The target was a GNAT family N-acetyltransferase.

Target sequence: MISIALIDTKHPFYPLEQELRNKILLRPIGVPDHAWEMHDEKSWHFVAVENETVIGCVVLVPLNPEQTKTQLMQMAVETNQQGKGVGKLLVKELIAFSKSKGIKEVICHARDNAVPFYLSLGFEIYDDPFVEVGIQHYHMRINL

Starting binder: KIREEDLSEESRRLLKEQKKEMDRKITKLVKRAEELGKDDEFFRVFSFENFEMAVKQIYIEFLNKGLSPEEAMEEVKKFFKKMMKQMEKLVNQ

Co-folded model of the target and the binder:
């Protein structure tokens, strides 16, 4: 069965999270392994675990010293697990944790194809769309 | 060790300028891929925000090796050129 765990960079699952992010997010675009870890120590990490294997992750990054404003980043789901609701489980747990922690806001930057996913989880579009690398993005948030 | 929050104004300026250059060049590549009808893994997973973070991390690593801001940025530019060649191969194959 799939379970969601909150971990930090010292947890035995963290190396498995790193490999998943390398595999799913970095290598396909030719970025060196581990190039995205500069915020990992200050962040909360949610991993989806099945049979002692990390099959999904998402990272919640604090944006202010009070840790009341945060950004959801680096969601990755193992290729053979996509379309099975793992991403929804991860974000639902992230939202539940955020409420219990006293976090007031979670934002993300979503491309067109991800907007329906975040809307279904209670995020709303806020502010104007923006363009990066010729691709339109949306500012999305959930207020807690 | 130098962390993101410790970056000098010079480093922040250099990174901002590099971000604009990367946006410009990757935008051209995205448009080229659209013209060729490419629908592949690259465009599904690419995130400029994440790529920018990778570049910043590499820049800071060079500063921590003792390079000046200008020297560290030259290394970042070498890395970016190498990455662009790889991305161009993926689009043109």
């Amino acid at each position: 069965m799939i379970s969601i765990a909150l971990i930090d960079t010292k947890h035995p699952f963290y190396p498995l999270e790193q490999e998943l992010r390398n595999k799913i997010l970095l290598r396909p675009i030719g970025v060196p392994d581990h190039a995205w870890e500069m915020h990992d120590e200050k962040s909360w990490h949610f991993v989806a675990v099945e049979n002692e294997t990390v099959i999904g992750c998402v990272v919640l990054v604090p944006l202010n010293p009070e840790q009341t404003k945060t950004q959801l980043m680096q969601m990755a789901v193992e290729t053979n697990q996509q379309g099975k609701g793992v991403g929804k489980l991860l974000v639902k747990e992230l939202i539940a944790f955020s409420k219990s922690k006293g976090i007031k806001e979670v934002i993300c930057h979503a491309r067109d194809n991800a907007v329906p996913f975040y809307l279904s989880l209670g995020f709303e579009i806020y502010d104007d769309p923006f363009v990066e690398v010729g691709i339109q993005h949306y500012h999305m948030r959930i207020n807690l | 060790k130098i962390r993101e929050e410790d970056l000098s104004e010079e480093s922040r300026r250099l990174l901002k300028e590099q971000k604009k250059e990367m946006d410009r060049k990757i935008t051209k590549l995205v448009k080229r891929a659209e013209e060729l009808g490419k629908d592949d893994e690259f465009f599904r997973v690419f995130s400029f925000e994440n790529f920018e973070m990778a570049v910043k991390q590499i820049y800071i690593e060079f500063l921590n090796k003792g390079l000046s801001p200008e020297e560290a940025m030259e290394e970042v530019k070498k890395f970016f050129k190498k990455m662009m060649k790889q991305m161009e191969k993926l689009v043109n194959q």

All structures and binding outcomes here were computed, and none has been measured.

Following I26Y, A54K and K56Q, the target was predicted to be bound far worse than by the starting binder. Binder I26 had rested against target V133, A54 against target A35 and K56 against target M38. The variant could not be placed reliably on the target. A lysine facing a small nonpolar residue is a plausible problem, but any of these edits could have been responsible.

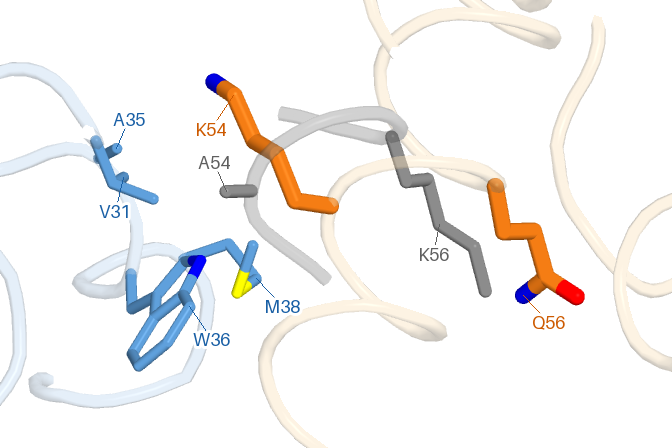
A54K and K56Q near target V31, A35, W36 and M38, with old side chains gray, new ones orange and target residues blue. Throughout, dashed lines are the polar contacts of just the one model drawn; some don't hold up in repeat predictions, and the text doesn't count them.

F46L, N50D and K56R probably left the binder holding the target far less tightly, and no dependable complex emerged. Binder F46 had lain against target I29 and V133, and N50 had touched target W36 and shared a backbone hydrogen bond with it. Shrinking the aromatic side chain or putting a charge beside the tryptophan may have hurt, though neither was separated from K56R.

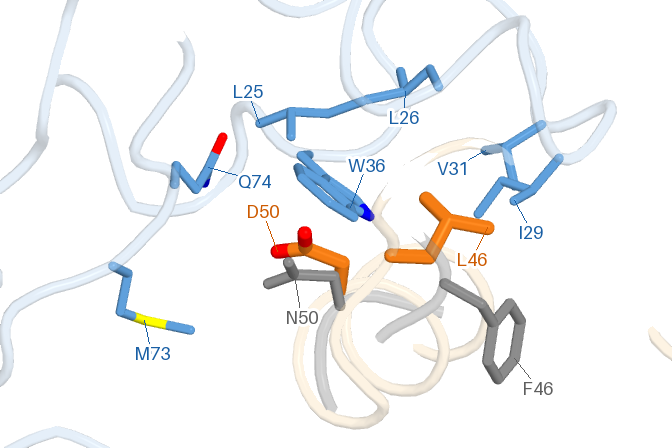
F46L and N50D laid onto the earlier pose, near target I29, V31, W36 and M73.

Introducing R3L, A54N and I60K greatly decreased predicted affinity, again leaving the binding mode uncertain. Binder R3 had made no lasting contact, while I60 had brushed target M38. Both A54N and I60K put polar groups where nonpolar ones had faced the target, a possible cost because polar groups must shed water to be buried.

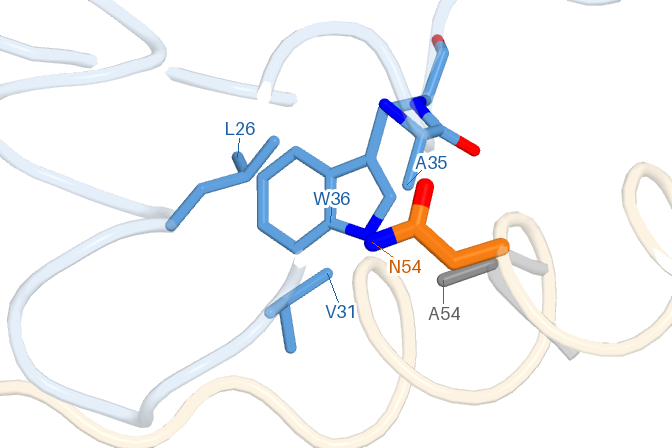
A54N laid onto the earlier pose, near target L26, V31, A35 and W36.

Predicted binding with A54L roughly held. The leucine met target A35 as the alanine had, while contacts elsewhere shuffled, with binder Q57 losing its hold on target H34 and A35. Position 54 apparently had room for a larger side chain, so any trouble from lysine or asparagine there was more likely chemical than a matter of size alone. The starting binder remained the current lead.

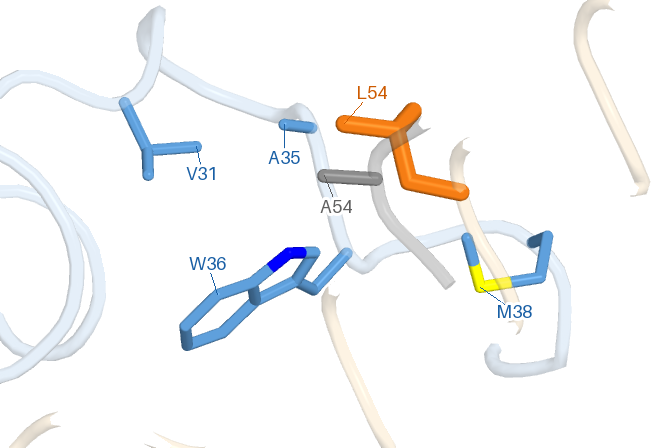
A54L beside target V31, A35, W36 and M38.

Following D23E and V45H, the target was expected to be bound better than by the current lead. In the binder's second helix, V45 had touched target P28, whereas the histidine reached target I24 and L25. In the first helix, E23 only grazed target V133, losing the backbone hydrogen bond that D23 had made. Binder F46 also gained target I135, and N50 formed a hydrogen bond to target Q74. The histidine's longer reach is a tempting explanation, but it was not tested alone. Both edits were carried forward.

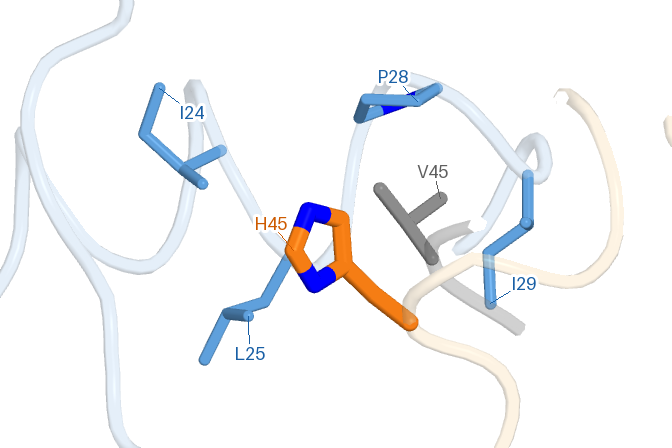
V45H beside target I24, L25, P28 and I29.

E4F, I26L and F43M probably left the binder gripping the target less tightly. Binder position 4 still touched target M38, and position 26 still touched target V133. The new M43 kept the backbone hydrogen bond to target R111 and added contact with target I135. With so much preserved, the contacts did not explain the decline.

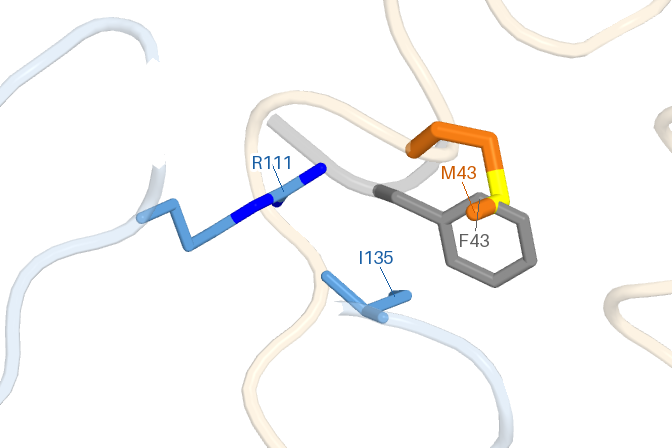
F43M beside target R111 and I135.

Introducing E34L and F46K sharply decreased computed affinity. Binder E34 had only skimmed target G134, and the leucine made no consistent contact. Binder F46, in the loop between the second and third helices, had covered target V133 and I135; the lysine left both and lay against target I29. Replacing an aromatic ring with a charged chain in this greasy spot was the likelier cause, although it was not isolated.

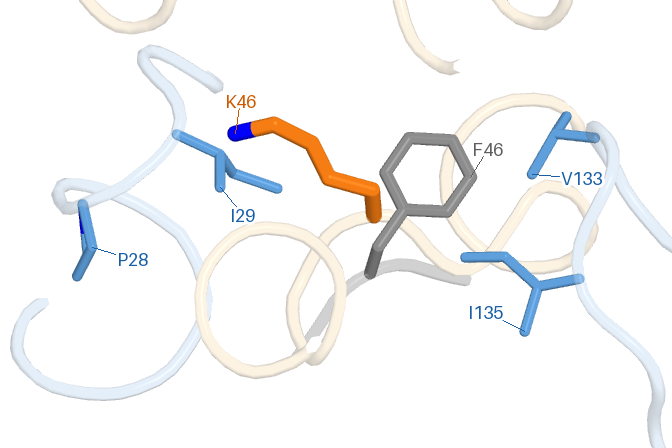
F46K among target P28, I29, V133 and I135.

Modelled binding with H45N, Q57L and L90E worsened greatly, and no trustworthy arrangement was found. Binder Q57 had hydrogen-bonded to the backbone of target H34, E37 and M38, which a leucine side chain cannot do. The other edits shrank the residue touching target I24 and L25 and replaced a nonpolar contact to target I29 with an acid. Each could have contributed.

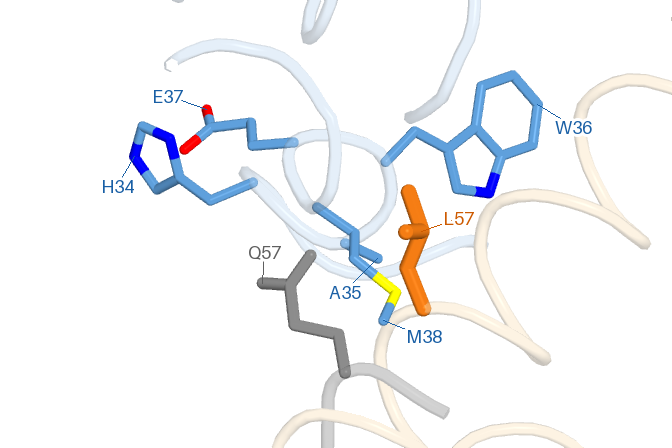
Q57L laid onto the earlier pose, along target H34, A35, W36, E37 and M38.

Following K77R, the target was predicted to be bound better than by the current lead. Neither lysine nor arginine at this position in the binder's fourth helix made a persistent contact with the target, so the interface offered no explanation. The edit was carried forward.

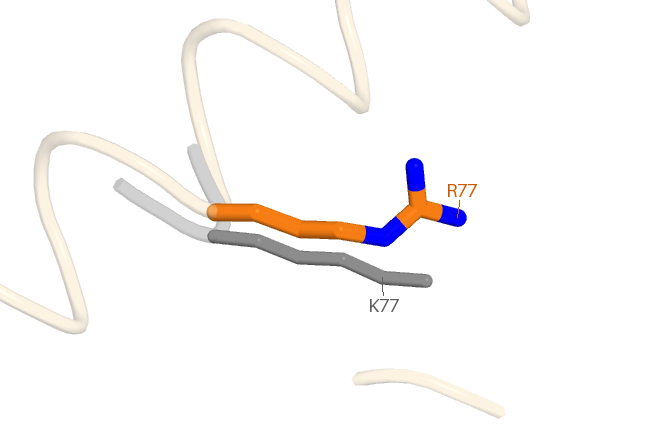
K77R, with no target residue close enough to be drawn.

Q86K probably left the binder attached less tightly. Binder Q86 had sat against target G30 and hydrogen-bonded to its backbone, while the lysine made only glancing contact. Binder F46 also lost target I135, and N50 lost its bond to target Q74, though other contacts appeared. The glutamine's hydrogen bond seemed useful in this version of the interface.

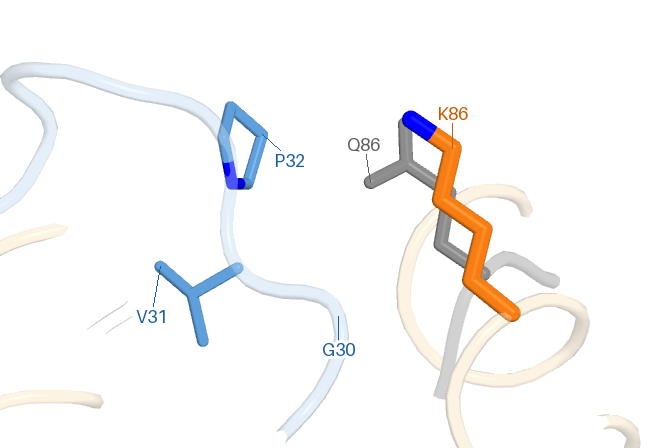
Q86K near target G30, V31 and P32.

Introducing F51L together with Q86K decreased predicted affinity. Binder F51, in the third helix, had nestled against target I29 and V31, but the leucine just brushed target W36. This time K86 hydrogen-bonded to the backbone of target R27, and binder E52 came close to the like-charged target E132. Since Q86K had already been unfavorable alone, the role of F51L was unclear from this design.

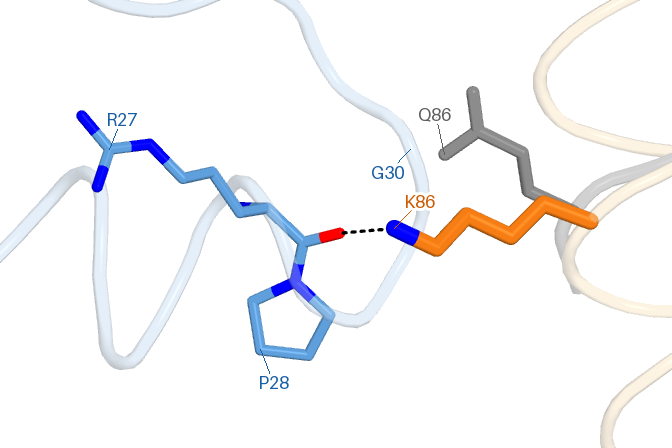
Q86K near target R27, P28 and G30, with the old binder laid onto the new pose.

Computed binding with E4Q, I60R and M83L worsened severely, with no credible placement on the target. Binder M83 had fitted against target V31 and P32, where a shorter, branched leucine might fit less well. I60R put a positive charge near target M38, as I60K had in another poorly scoring combination, and E4Q altered a residue touching the same methionine. The cause could not be narrowed to one edit.

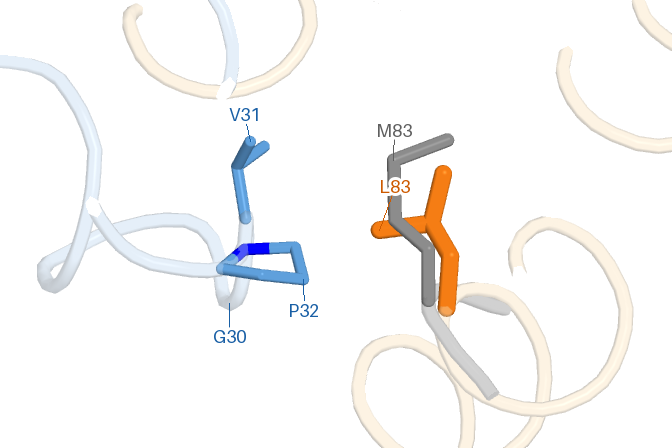
M83L laid onto the earlier pose, near target G30, V31 and P32.

Following R44D and F51R, the target was expected to be bound far worse than by the current lead, and the complex was too uncertain to read. Binder R44 had been only marginally in touch with target R111. F51R brought a charged group to the nonpolar surface of target I29 and V31, making it the stronger suspect, though the charge reversal at 44 may also have mattered.

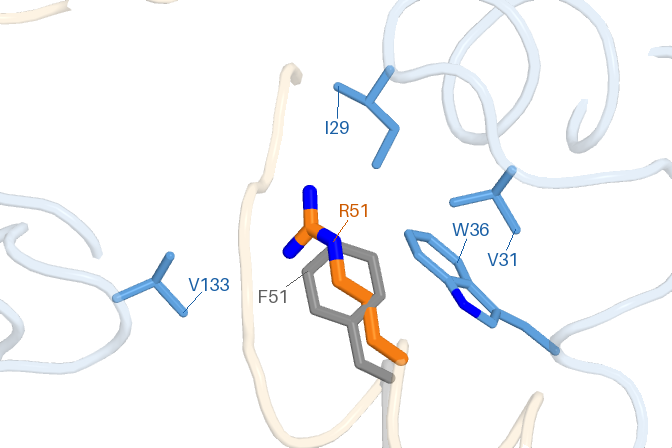
F51R near target I29, V31, W36 and V133.

Y59F probably left the binder holding the target about as tightly. Neither residue at this third-helix position kept up any contact with the target, consistent with the hydroxyl mattering little to binding. The current lead kept its tyrosine.

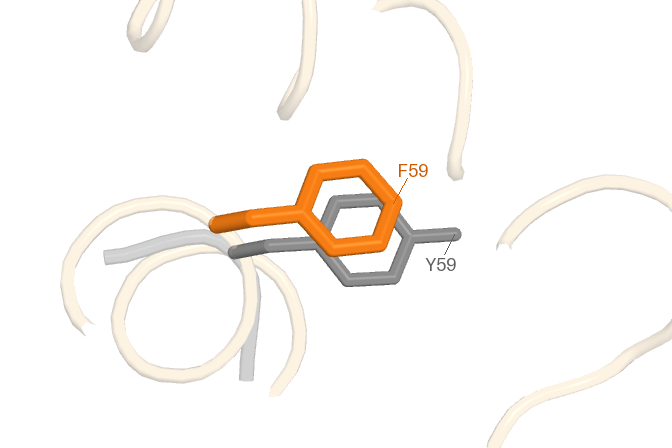
Y59F, with no target residue near enough to be shown.

Introducing F51L alone greatly decreased predicted affinity. The leucine lost target I29 and only grazed target V31 and W36, and binder M87 lost contact with target G30. Even a nonpolar replacement was poorly tolerated, suggesting that this spot depended on the size and flat shape of the phenylalanine ring. The contacts did not make clear why the drop had been milder alongside Q86K.

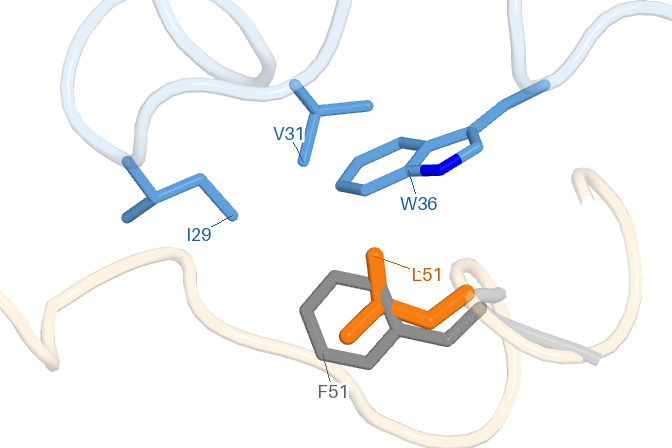
F51L beside target I29, V31 and W36.

Modelled binding with D39L, I60F and E88W improved. Binder D39 had made no regular contact, but the leucine settled against target I135. Binder F60 made firm contact with target M38, which the isoleucine had only brushed, while W88, like E88, did not engage the target. Binder E23 also gained a hydrogen bond to the backbone of target V133, and V30 reached the same residue, although some contacts elsewhere were lost. Wider coverage of nonpolar target surface plausibly explained the gain, without singling out one edit. All three were carried forward.

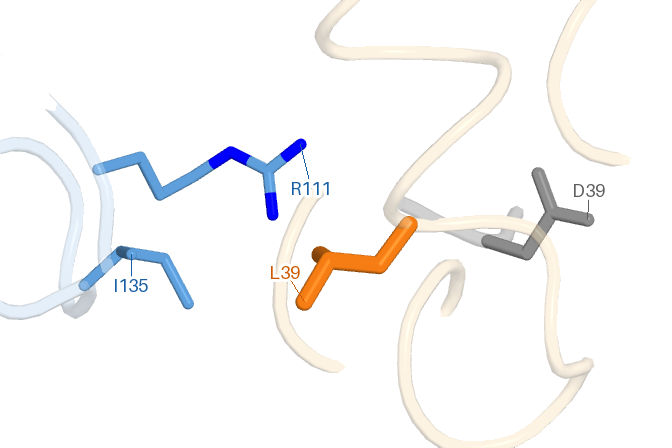
D39L beside target R111 and I135.

Following R13K, L29V and Q86K, the target was predicted to be bound about as well as by the current lead. Binder positions 13 and 29, in the first helix, had no stable target contact before or after. Binder Q86 now lay against target I29 and G30 without its earlier hydrogen bond, and the lysine kept those contacts and added target P28. These edits were not kept.

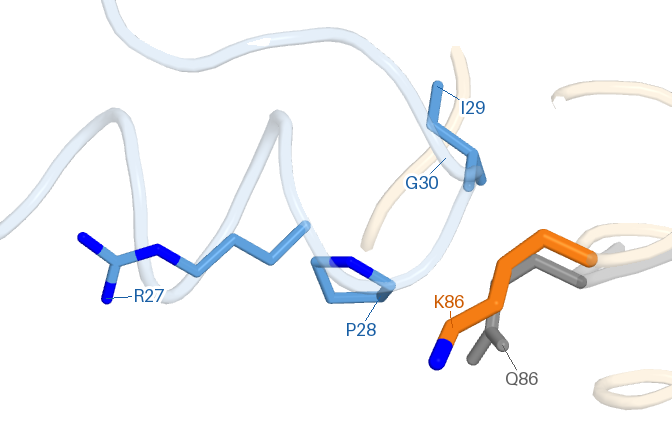
Q86K near target R27, P28, I29 and G30.

F42M, F48G and L90M probably left the binder gripping the target far less tightly, and no convincing complex formed in the prediction. Binder F42 and L90 had only skimmed the target around I29, but F48 had pressed against target E132 and V133. Glycine removes that side chain entirely and tends to loosen a helix, so F48G was the likeliest cause, though it was not tested separately.

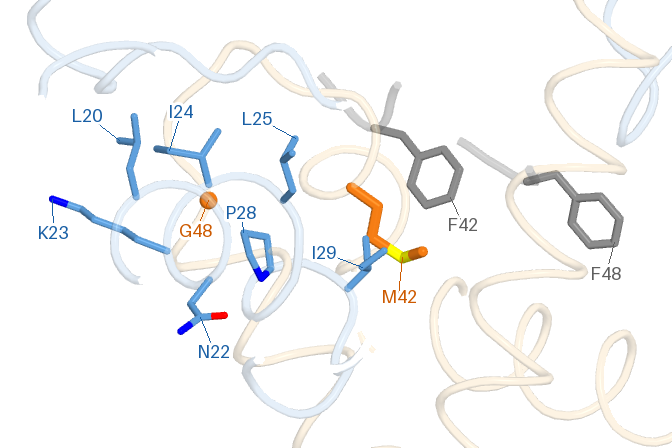
F48G and F42M laid onto the earlier pose, with target residues including I24, L25, P28 and I29.

Introducing Q86K alone left predicted affinity essentially unchanged. The lysine again touched target P28, I29 and G30, and the current lead kept its glutamine. The same edit had been unfavorable earlier, perhaps because it then removed a hydrogen bond to target G30 that this lead no longer made. An edit's effect can depend on the design it is made in.

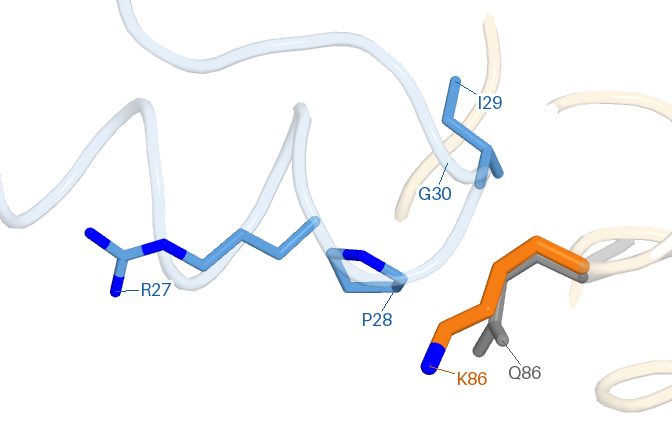
Q86K alongside target R27, P28, I29 and G30.

The best design carried D23E, D39L, V45H, I60F, K77R and E88W. It was predicted to bind far better than the starting binder, with a confidently modelled interface.

Final binder: KIREEDLSEESRRLLKEQKKEMERKITKLVKRAEELGKLDEFFRHFSFENFEMAVKQIYFEFLNKGLSPEEAMEEVRKFFKKMMKQMWKLVNQ

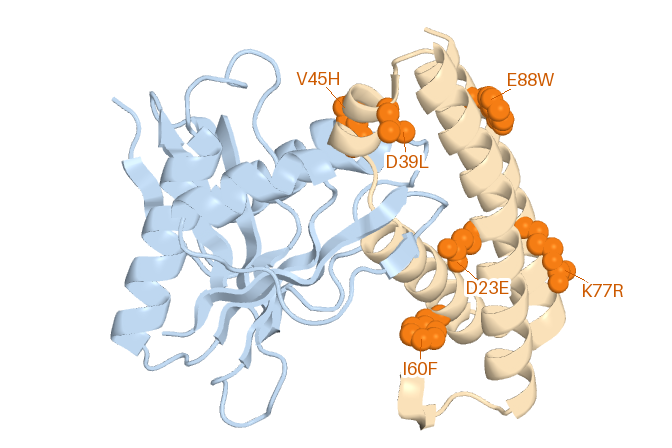
The whole final complex, with the target pale blue, the binder pale orange and side chains that differ from the start shown as orange spheres.

The predictions favored broad nonpolar coverage of the target's loops. Around target I29, V31 and P32, that meant phenylalanine at binder 51, the best-supported single requirement, together with F46, I58, F79, M83 and M87. Around target V133 and I135, it meant F43, F46 and F48 with aliphatic side chains at 26, 30 and 39. Around target A35, W36 and M38, it meant N50 and M53, alanine or leucine at 54, and phenylalanine at 60.

Polar side chains were favored where they had partners. In the final model, binder Q57 bonded to the backbone of target H34, E37 and M38, and E49 to target Q71 and H109. Binder H45 and E23 bonded to the backbone of target I24 and V133 respectively, and D40 formed a salt bridge with target R111 and a hydrogen bond with target N113. None of these was tested by an isolated edit.

The predictions argued against shrinking F51 and, less certainly because the edits came in groups, against shrinking F46 or F48, removing Q57's amide, or placing positive charges at binder 46, 51, 54 or 60. Position 59 tolerated phenylalanine, position 86 accepted lysine only on the later lead, and arginine was favored at 77 for reasons the contacts did not reveal.